Student: The target is a bacterial GNAT family N-acetyltransferase: MSIRPARDGEAGFLSDLALRSKAHWGYDAEFLAACREELSLSGPELAGRRTAVAERDGRIVGFTTLEGEPPQGVLGMMFVDPDAIGQGVGRLLFTHVVETARALGFTRFTIDADPNAEPFYEAMGGVPAGRVPSGSIPGRTLTRYLRTIPE

The starting binder is a nanobody, numbered sequentially: QVQLVESGGGLVQAGGSLKVSCAASGRDFSRLFMAWFRQAPGKEREFVSGIKRRGIKHYADSVKGRFTISRDNTKNTVSLQMDSLKPEDTAVYYCAARFGFSGSWAIPGLYTYWGQGTQVTVSS

Backbone model:
Amino acid sequence: MSIRPARDGEAGFLSDLALRSKAHWGYDAEFLAACREELSLSGPELAGRRTAVAERDGRIVGFTTLEGEPPQGVLGMMFVDPDAIGQGVGRLLFTHVVETARALGFTRFTIDADPNAEPFYEAMGGVPAGRVPSGSIPGRTLTRYLRTIPE
Amino acid sequence: QVQLVESGGGLVQAGGSLKVSCAASGRDFSRLFMAWFRQAPGKEREFVSGIKRRGIKHYADSVKGRFTISRDNTKNTVSLQMDSLKPEDTAVYYCAARFGFSGSWAIPGLYTYWGQGTQVTVSS
């Protein structure tokens, strides 16, 4: 299983993967519709969000983004194909984000975490750093995690 | 490769109205998430209002009910109508744009493109 930059033609596939991953957690159609614009990627944005994919046997099984400019960044998206959950894909992607952030001169990044992903981000060394409003769902708040980048 | 130019700033009395506009040059305007930020002297740049690609609008609590954001994808413009202005609204207003949207409107580092700003001054 390997990590590589997303290719321009993959935005539609990644958008579908994000939607399927989100739906896996049991969110209803109204909730998913409210998130659809956030979950929809376009080709021009992939490089600017430093979008990376995890591949297994020639198939994309997950992706993530590292956004912003040093010294402070944002892990904006992390999605794993439901069929690949529990196979270390999330850990591999997160490790790639940390390594990329270090190489680019970030000292830290934040994650605004879906509640279903909180145990994962805590296990990966994220520390809770407050609550923030959801950008997509009125009244919803998310836990913000802070991940520091060791030198 | 997007350039943003704000216009419409000026001096207005408290309780008055003003409209600022942002013209975008380059392609892909319809794919951008657009926002207004403002910065008063000695303060950090703060989020004012945002508008998603398809027109869904968001406002900071301090301006909700007084300000209205709109976009025109055929003219590549985004506008902010500011009513019931207060001296506290005095700031440089910046247009900003990003291709993707993750979580929050309020993080300036997530916006790839910025205008040079237009001054809005509200006198008491």
């Amino acid at each position: 299983m390997s990590i590589r930059p997303a290719r321009d033609g993959e935005a539609g596939f990644l958008s579908d993967l994000a939607l399927r991953s989100k739906a896996h957690w049991g969110y209803d159609a109204e909730f998913l519709a409210a998130c659809r614009e956030e979950l929809s990627l376009s080709g021009p944005e992939l490089a600017g969000r430093r979008t990376a994919v995890a591949e297994r046997d020639g198939r994309i099984v997950g992706f993530t983004t590292l956004e912003g400019e040093p010294p402070q960044g944002v892990l904006g998206m992390m999605f794993v194909d439901p069929d690949a959950i529990g196979q270390g894909v999330g850990r591999l992607l997160f490790t790639h984000v940390v390594e990329t952030a270090r190489a680019l001169g970030f000292t830290r990044f934040t994650i605004d975490a879906d509640p279903n992903a909180e145990p994962f981000y805590e296990a990966m060394g994220g520390v809770p750093a407050g609550r923030v409003p959801s950008g997509s769902i009125p009244g919803r708040t998310l836990t913000r995690y802070l991940r520091t980048i060791p030198e | 490769q997007v350039q943003l130019v704000e216009s419409g700033g000026g001096l207005v009395q408290a309780g008055g109205s003003l409209k600022v506009s942002c013209a975008a040059s380059g392609r892909d305007f319809s794919r951008l998430f657009m926002a207004w930020f403002r910065q008063a002297p000695g303060k950090e740049r703060e989020f004012v209002s945002g508008i998603k690609r398809r027109g869904i609008k968001h406002y900071a609590d301090s301006v909700k009910g007084r300000f209205t954001i709109s976009r025109d994808n055929t003219k590549n413009t985004v506008s902010l109508q500011m009513d019931s202005l207060k001296p506290e609204d005095t700031a440089v207003y910046y247009c900003a744009a990003r291709f993707g949207f993750s979580g929050s409107w309020a993080i300036p580092g997530l916006y790839t493109y910025w205008g040079q700003g237009t001054q809005v001054t509200v006198s008491s």

Where do they meet?

Tutor: At a glutamate-rich surface. The binder's CDR1 and CDR2 loops gather around target Glu37, while CDR3 reaches target Pro44, Glu45, Glu67, Val74 and Gly135. All structures and binding effects here are computed, not measured.

Student: What does Phe101→Gln/Gly103→Glu/Leu110→Pro do? In CDR3, Phe101 rests on target Glu38 and Gly135, Gly103 grazes that patch, and Leu110 covers target Glu67 and Val74.

Tutor: Predicted affinity decreases sharply, and no reliable pose emerges. Losing two hydrophobic side chains while adding an acid near target Glu38 may be responsible, but the effects cannot be separated.

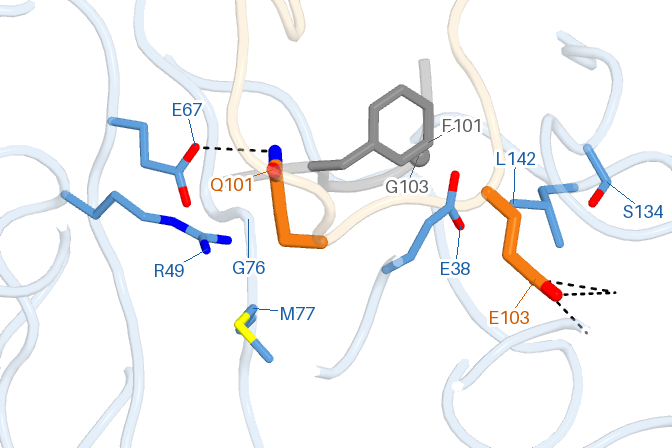
Gly103→Glu/Phe101→Gln near target Glu38, Arg49 and Glu67, with old side chains gray, new ones orange and target residues blue. Throughout, dashed lines are the polar contacts of just the one model drawn; the text goes by what most predictions agree on, which may be fewer bonds.

Student: And Lys52→Glu/Arg54→Phe/Gly103→Ser? Both CDR2 residues contact target Glu37, and Gly103 skims target Glu38.

Tutor: This is a large predicted loss, without a dependable pose. Reversing a charge beside target Glu37 plausibly causes repulsion, though either other mutation could contribute.

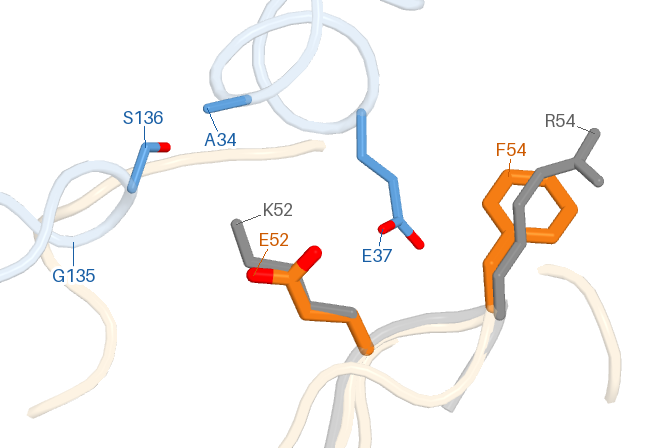
Arg54→Phe/Lys52→Glu laid onto the earlier pose, near target Glu37, Gly135 and Ser136.

Student: What about Ile107→Leu, where CDR3 brushes target Val74 and Arg144?

Tutor: Predicted binding is essentially unchanged, so the start remains the running best. Leucine only grazes target Gln72, Gly73 and Val74, and binder Arg98 gains a salt bridge to target Glu67. Such similar side chains are probably interchangeable at this fringe.

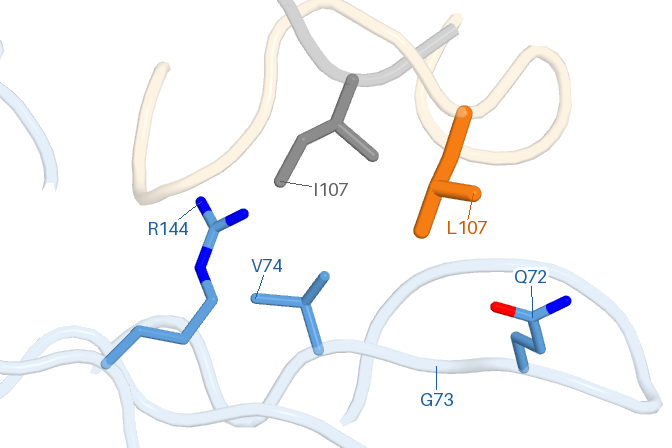
Ile107→Leu beside target Gln72, Gly73, Val74 and Arg144.

Student: Binder Arg54 hydrogen-bonds to target Glu37 through its backbone. How does Arg54→Leu fare?

Tutor: Predicted affinity increases, and this mutant becomes the running best. Leucine keeps the backbone bond and also lies against Glu37, while binder His58 and Ile107 gain packing on target Gly135 and Val74, respectively. Glutamate has a nonpolar stem, and covering it may be worth more here than a positive charge.

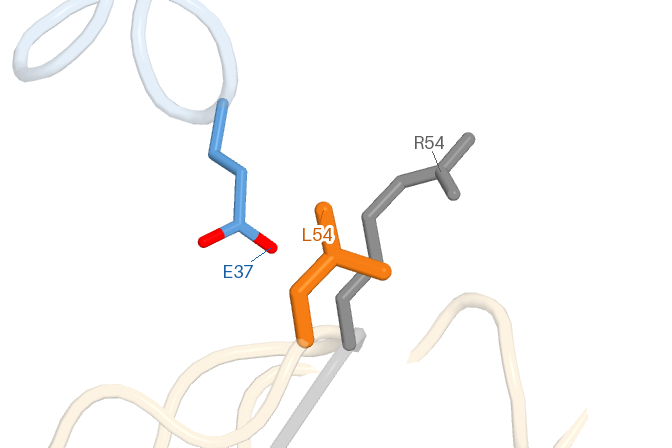
Arg54→Leu beside target Glu37.

Student: What of Lys52→Arg? The lysine now leans on target Glu37 and hydrogen-bonds to target Ser136 and the Gly135 backbone.

Tutor: It ranks lower and is dropped. Arginine keeps those contacts and adds a salt bridge to Glu37, but binder His58 and Gly103 lose hydrogen bonds to target Gly135, and Gly103 loses another to target Glu38. The larger side chain may unsettle its neighbors in this setting.

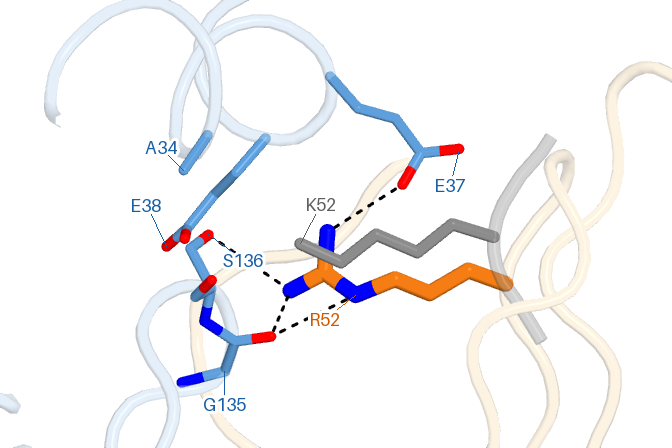
Lys52→Arg among target Glu37, Glu38, Gly135 and Ser136.

Student: And Arg31→His/Lys52→Arg/His58→Tyr? Arg31 in CDR1 hardly reaches target Ser42, Lys52 sits as before, and His58 packs and hydrogen-bonds at target Gly135.

Tutor: The calculation favors it, and all three carry forward. His31 settles against Ser42, Arg52 again bridges to target Glu37, and Tyr58 only skims Gly135. Binder Phe99 spreads onto target Gly48 and Arg49, although binder Ser102 loses hydrogen bonds. Since Arg52 alone is disfavored, its partners seem to accommodate or outweigh it, but neither is isolated.

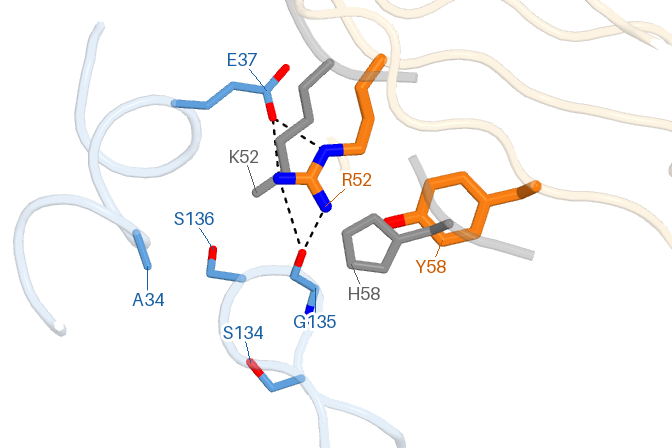
Lys52→Arg/His58→Tyr near target Glu37, Gly135 and Ser136.

Student: Asp28 in CDR1 now lies against target Pro44. Does Asp28→Glu matter?

Tutor: It ranks about level and is not kept. Glutamate makes the same contact, so the extra methylene apparently adds little.

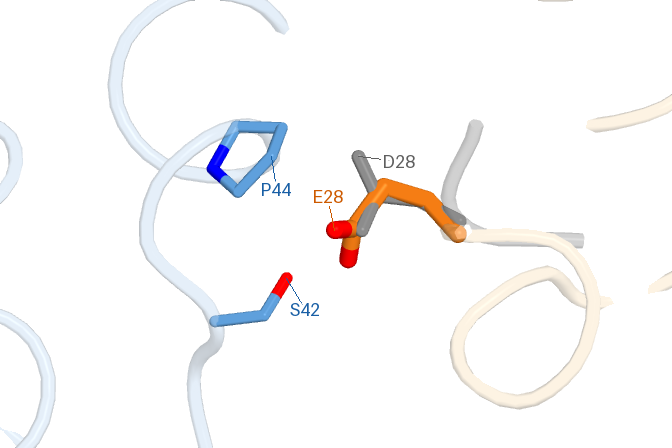
Asp28→Glu beside target Ser42 and Pro44.

Student: What about Gly100→Ala, where CDR3 lightly touches target Glu45 and Arg49?

Tutor: Predicted binding is far weaker, with no trustworthy pose. The sparse contacts don't explain this. Perhaps a methyl group cannot fit, or the loop needs backbone angles that only glycine adopts easily.

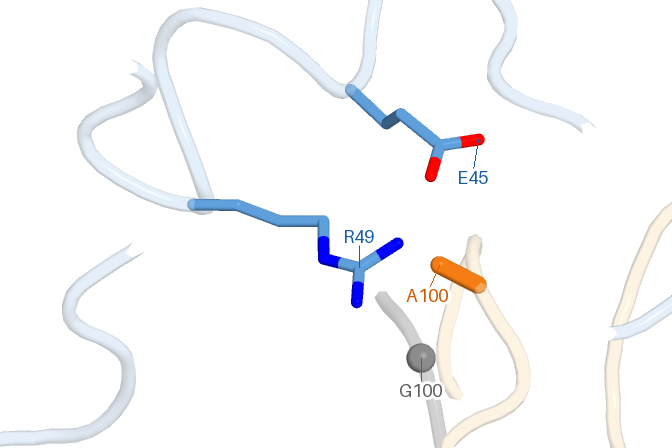
Gly100→Ala beside target Glu45 and Arg49.

Student: And Ser102→Glu/Ile107→Gln? The serine now grazes target Val74 and Gly76, and the isoleucine target Gln72.

Tutor: It is strongly disfavored, and the binder finds no convincing placement. A longer, charged residue at 102 may fit poorly on this acidic surface, though Gln107 could share the blame.

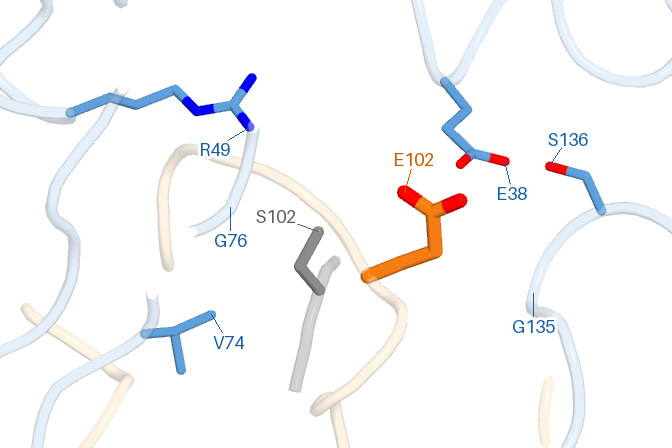
Ser102→Glu near target Glu38, Arg49, Val74 and Gly76.

Student: How about Gly100→His/Gly103→Leu? Gly100 borders target Glu45 and Arg49, and Gly103's backbone now hydrogen-bonds to target Asp112.

Tutor: The predicted loss is large, and the pose uncertain. Since even alanine is disfavored at 100, histidine might suffice to explain it, leaving the effect of Leu103 unknown.

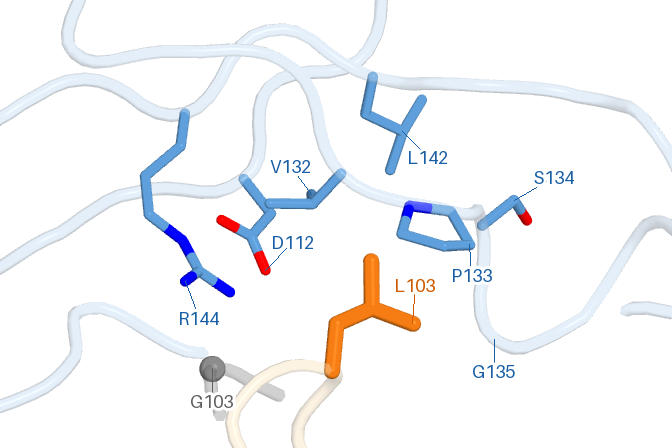
Gly103→Leu laid onto the earlier pose, near target Asp112, Pro133 and Arg144.

Student: Binder Arg53 hydrogen-bonds to target Glu37 and Ser40 and forms a salt bridge with target Glu45. What does Arg53→Lys do?

Tutor: Predicted affinity hardly moves, so arginine stays. Lysine retains the packing and its own backbone bond to Glu37, but loses the side-chain hydrogen bonds and salt bridge. Those may matter less than they appear to.

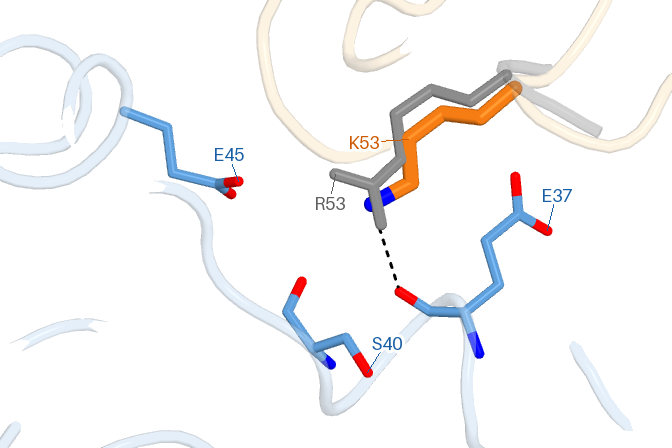
Arg53→Lys among target Glu37, Ser40 and Glu45.

Student: And Phe99→Trp/Ile107→Leu? Phe99 covers target Pro44, Glu45, Gly48 and Arg49, while Ile107 brushes target Gln72.

Tutor: This brings a predicted gain and becomes the running best. Trp99 covers the same helical patch, and Leu107 remains marginal. Binder His31 gains a hydrogen bond to target Ser42, and binder Arg98 a salt bridge to target Glu67. The leucine alone is neutral in the starting design, which suggests that the broader ring helps, perhaps by filling the space over Gly48.

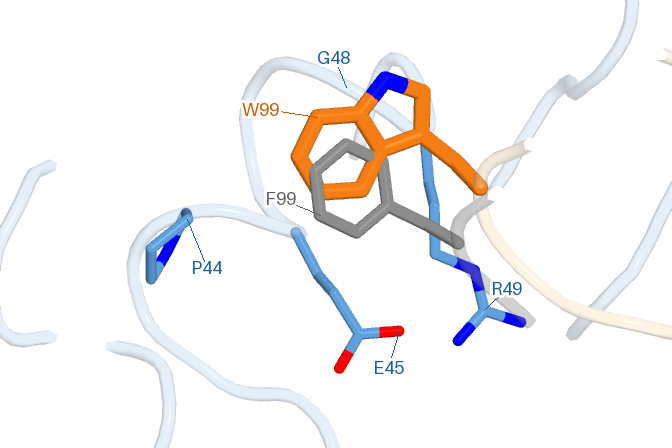
Phe99→Trp beside target Pro44, Glu45, Gly48 and Arg49.

Student: Tyr111 in CDR3 just reaches target Glu69. What happens with Tyr111→Glu?

Tutor: The mutant ranks far lower. The pose shifts, with Glu111 against target Glu67 and Val74, the binder's Arg98 bridge broken, and Trp99 off target Pro44. The tyrosine may support the loop's shape, or the added acid may disturb docking among the target's glutamates.

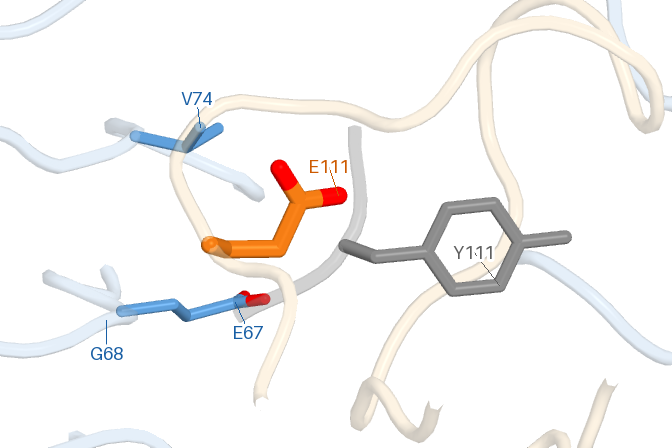
Tyr111→Glu near target Glu67, Gly68 and Val74, with the old binder laid onto the new pose.

Student: What about Asp28→Glu/Pro108→Leu/Gly109→Ser? Asp28 now only skims target Pro44, Pro108 has no consistent contact, and Gly109 pairs backbone to backbone with target Glu69.

Tutor: Predicted binding is stronger, so all three are kept. Ser109 preserves that pairing and adds a hydrogen bond to the target Gln72 backbone. Glu28 stays peripheral, and Leu108 makes no lasting contact. Binder Leu107 now rests on Gln72, although some polar contacts elsewhere disappear. The new hydroxyl may anchor the loop, or removing proline may relax it; neither is tested alone.

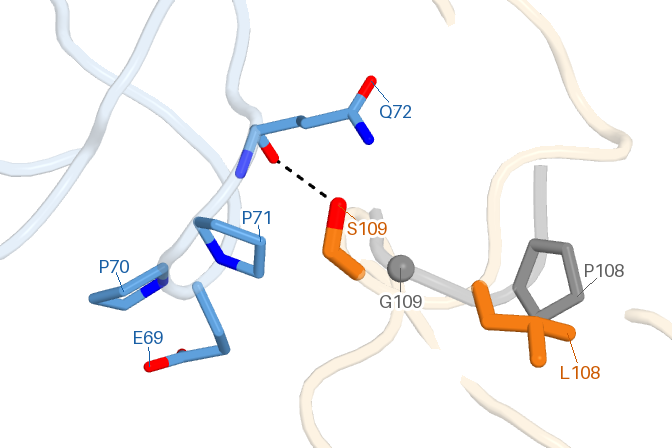
Gly109→Ser/Pro108→Leu near target Glu69, Pro70, Pro71 and Gln72.

Student: And Trp99→Glu/Ser109→Ala/Leu110→Ile? Trp99 covers the target's Pro44 helix, Ser109 bonds to target Glu69 and Gln72, and Leu110 sits on target Gly73 and Val74.

Tutor: Predicted affinity decreases steeply, and the running best stands. Glu99 packs only against target Glu45, Ala109 loses the hydrogen bonds, and Ile110 merely brushes target Glu67. Weakening both patches together probably explains the loss.

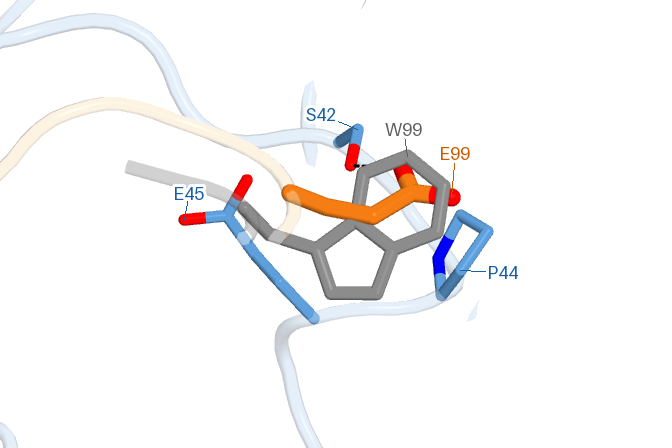
Trp99→Glu near target Ser42, Pro44 and Glu45, with the old binder laid onto the new pose.

Student: Which design is best overall?

Tutor: The one carrying Asp28→Glu/Arg31→His/Lys52→Arg/Arg54→Leu/His58→Tyr/Phe99→Trp/Ile107→Leu/Pro108→Leu/Gly109→Ser. It ranks far above the start, with a confidently predicted interface.

Its sequence is: QVQLVESGGGLVQAGGSLKVSCAASGREFSHLFMAWFRQAPGKEREFVSGIRRLGIKYYADSVKGRFTISRDNTKNTVSLQMDSLKPEDTAVYYCAARWGFSGSWALLSLYTYWGQGTQVTVSS

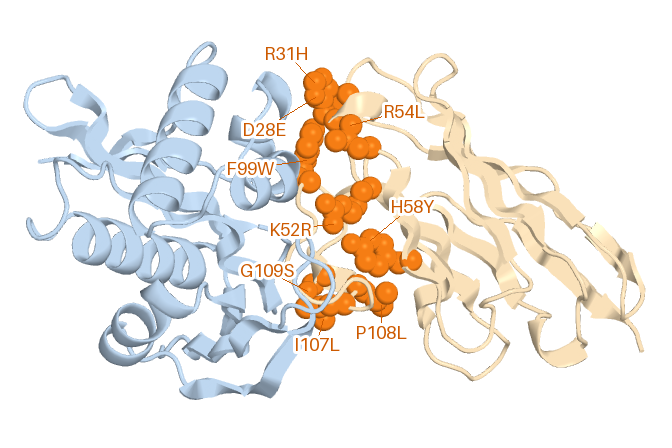
The final complex, with the target pale blue, the binder pale orange and side chains differing from the start as orange spheres.

Student: So what does this target want from a binder?

Tutor: The predictions favor surrounding target Glu37 with both charge and nonpolar packing, through binder Phe33, Leu54 and basic residues at 52 and 53. Arg52 is favored only in company with His31 and Tyr58. In CDR3, they favor a broad aromatic at 99 against the target helix, glycine at 100 and tyrosine at 111. Binder Phe101, Gly103, Ser109 and Leu110 also carry the modelled interface, though their evidence comes from combined mutations.

The predictions argue against enlarging Gly100 and against bringing acids into the binder's contact region in CDR2 or CDR3. Every mutant with a new glutamate there ranks far lower, although only Glu111 is tested alone.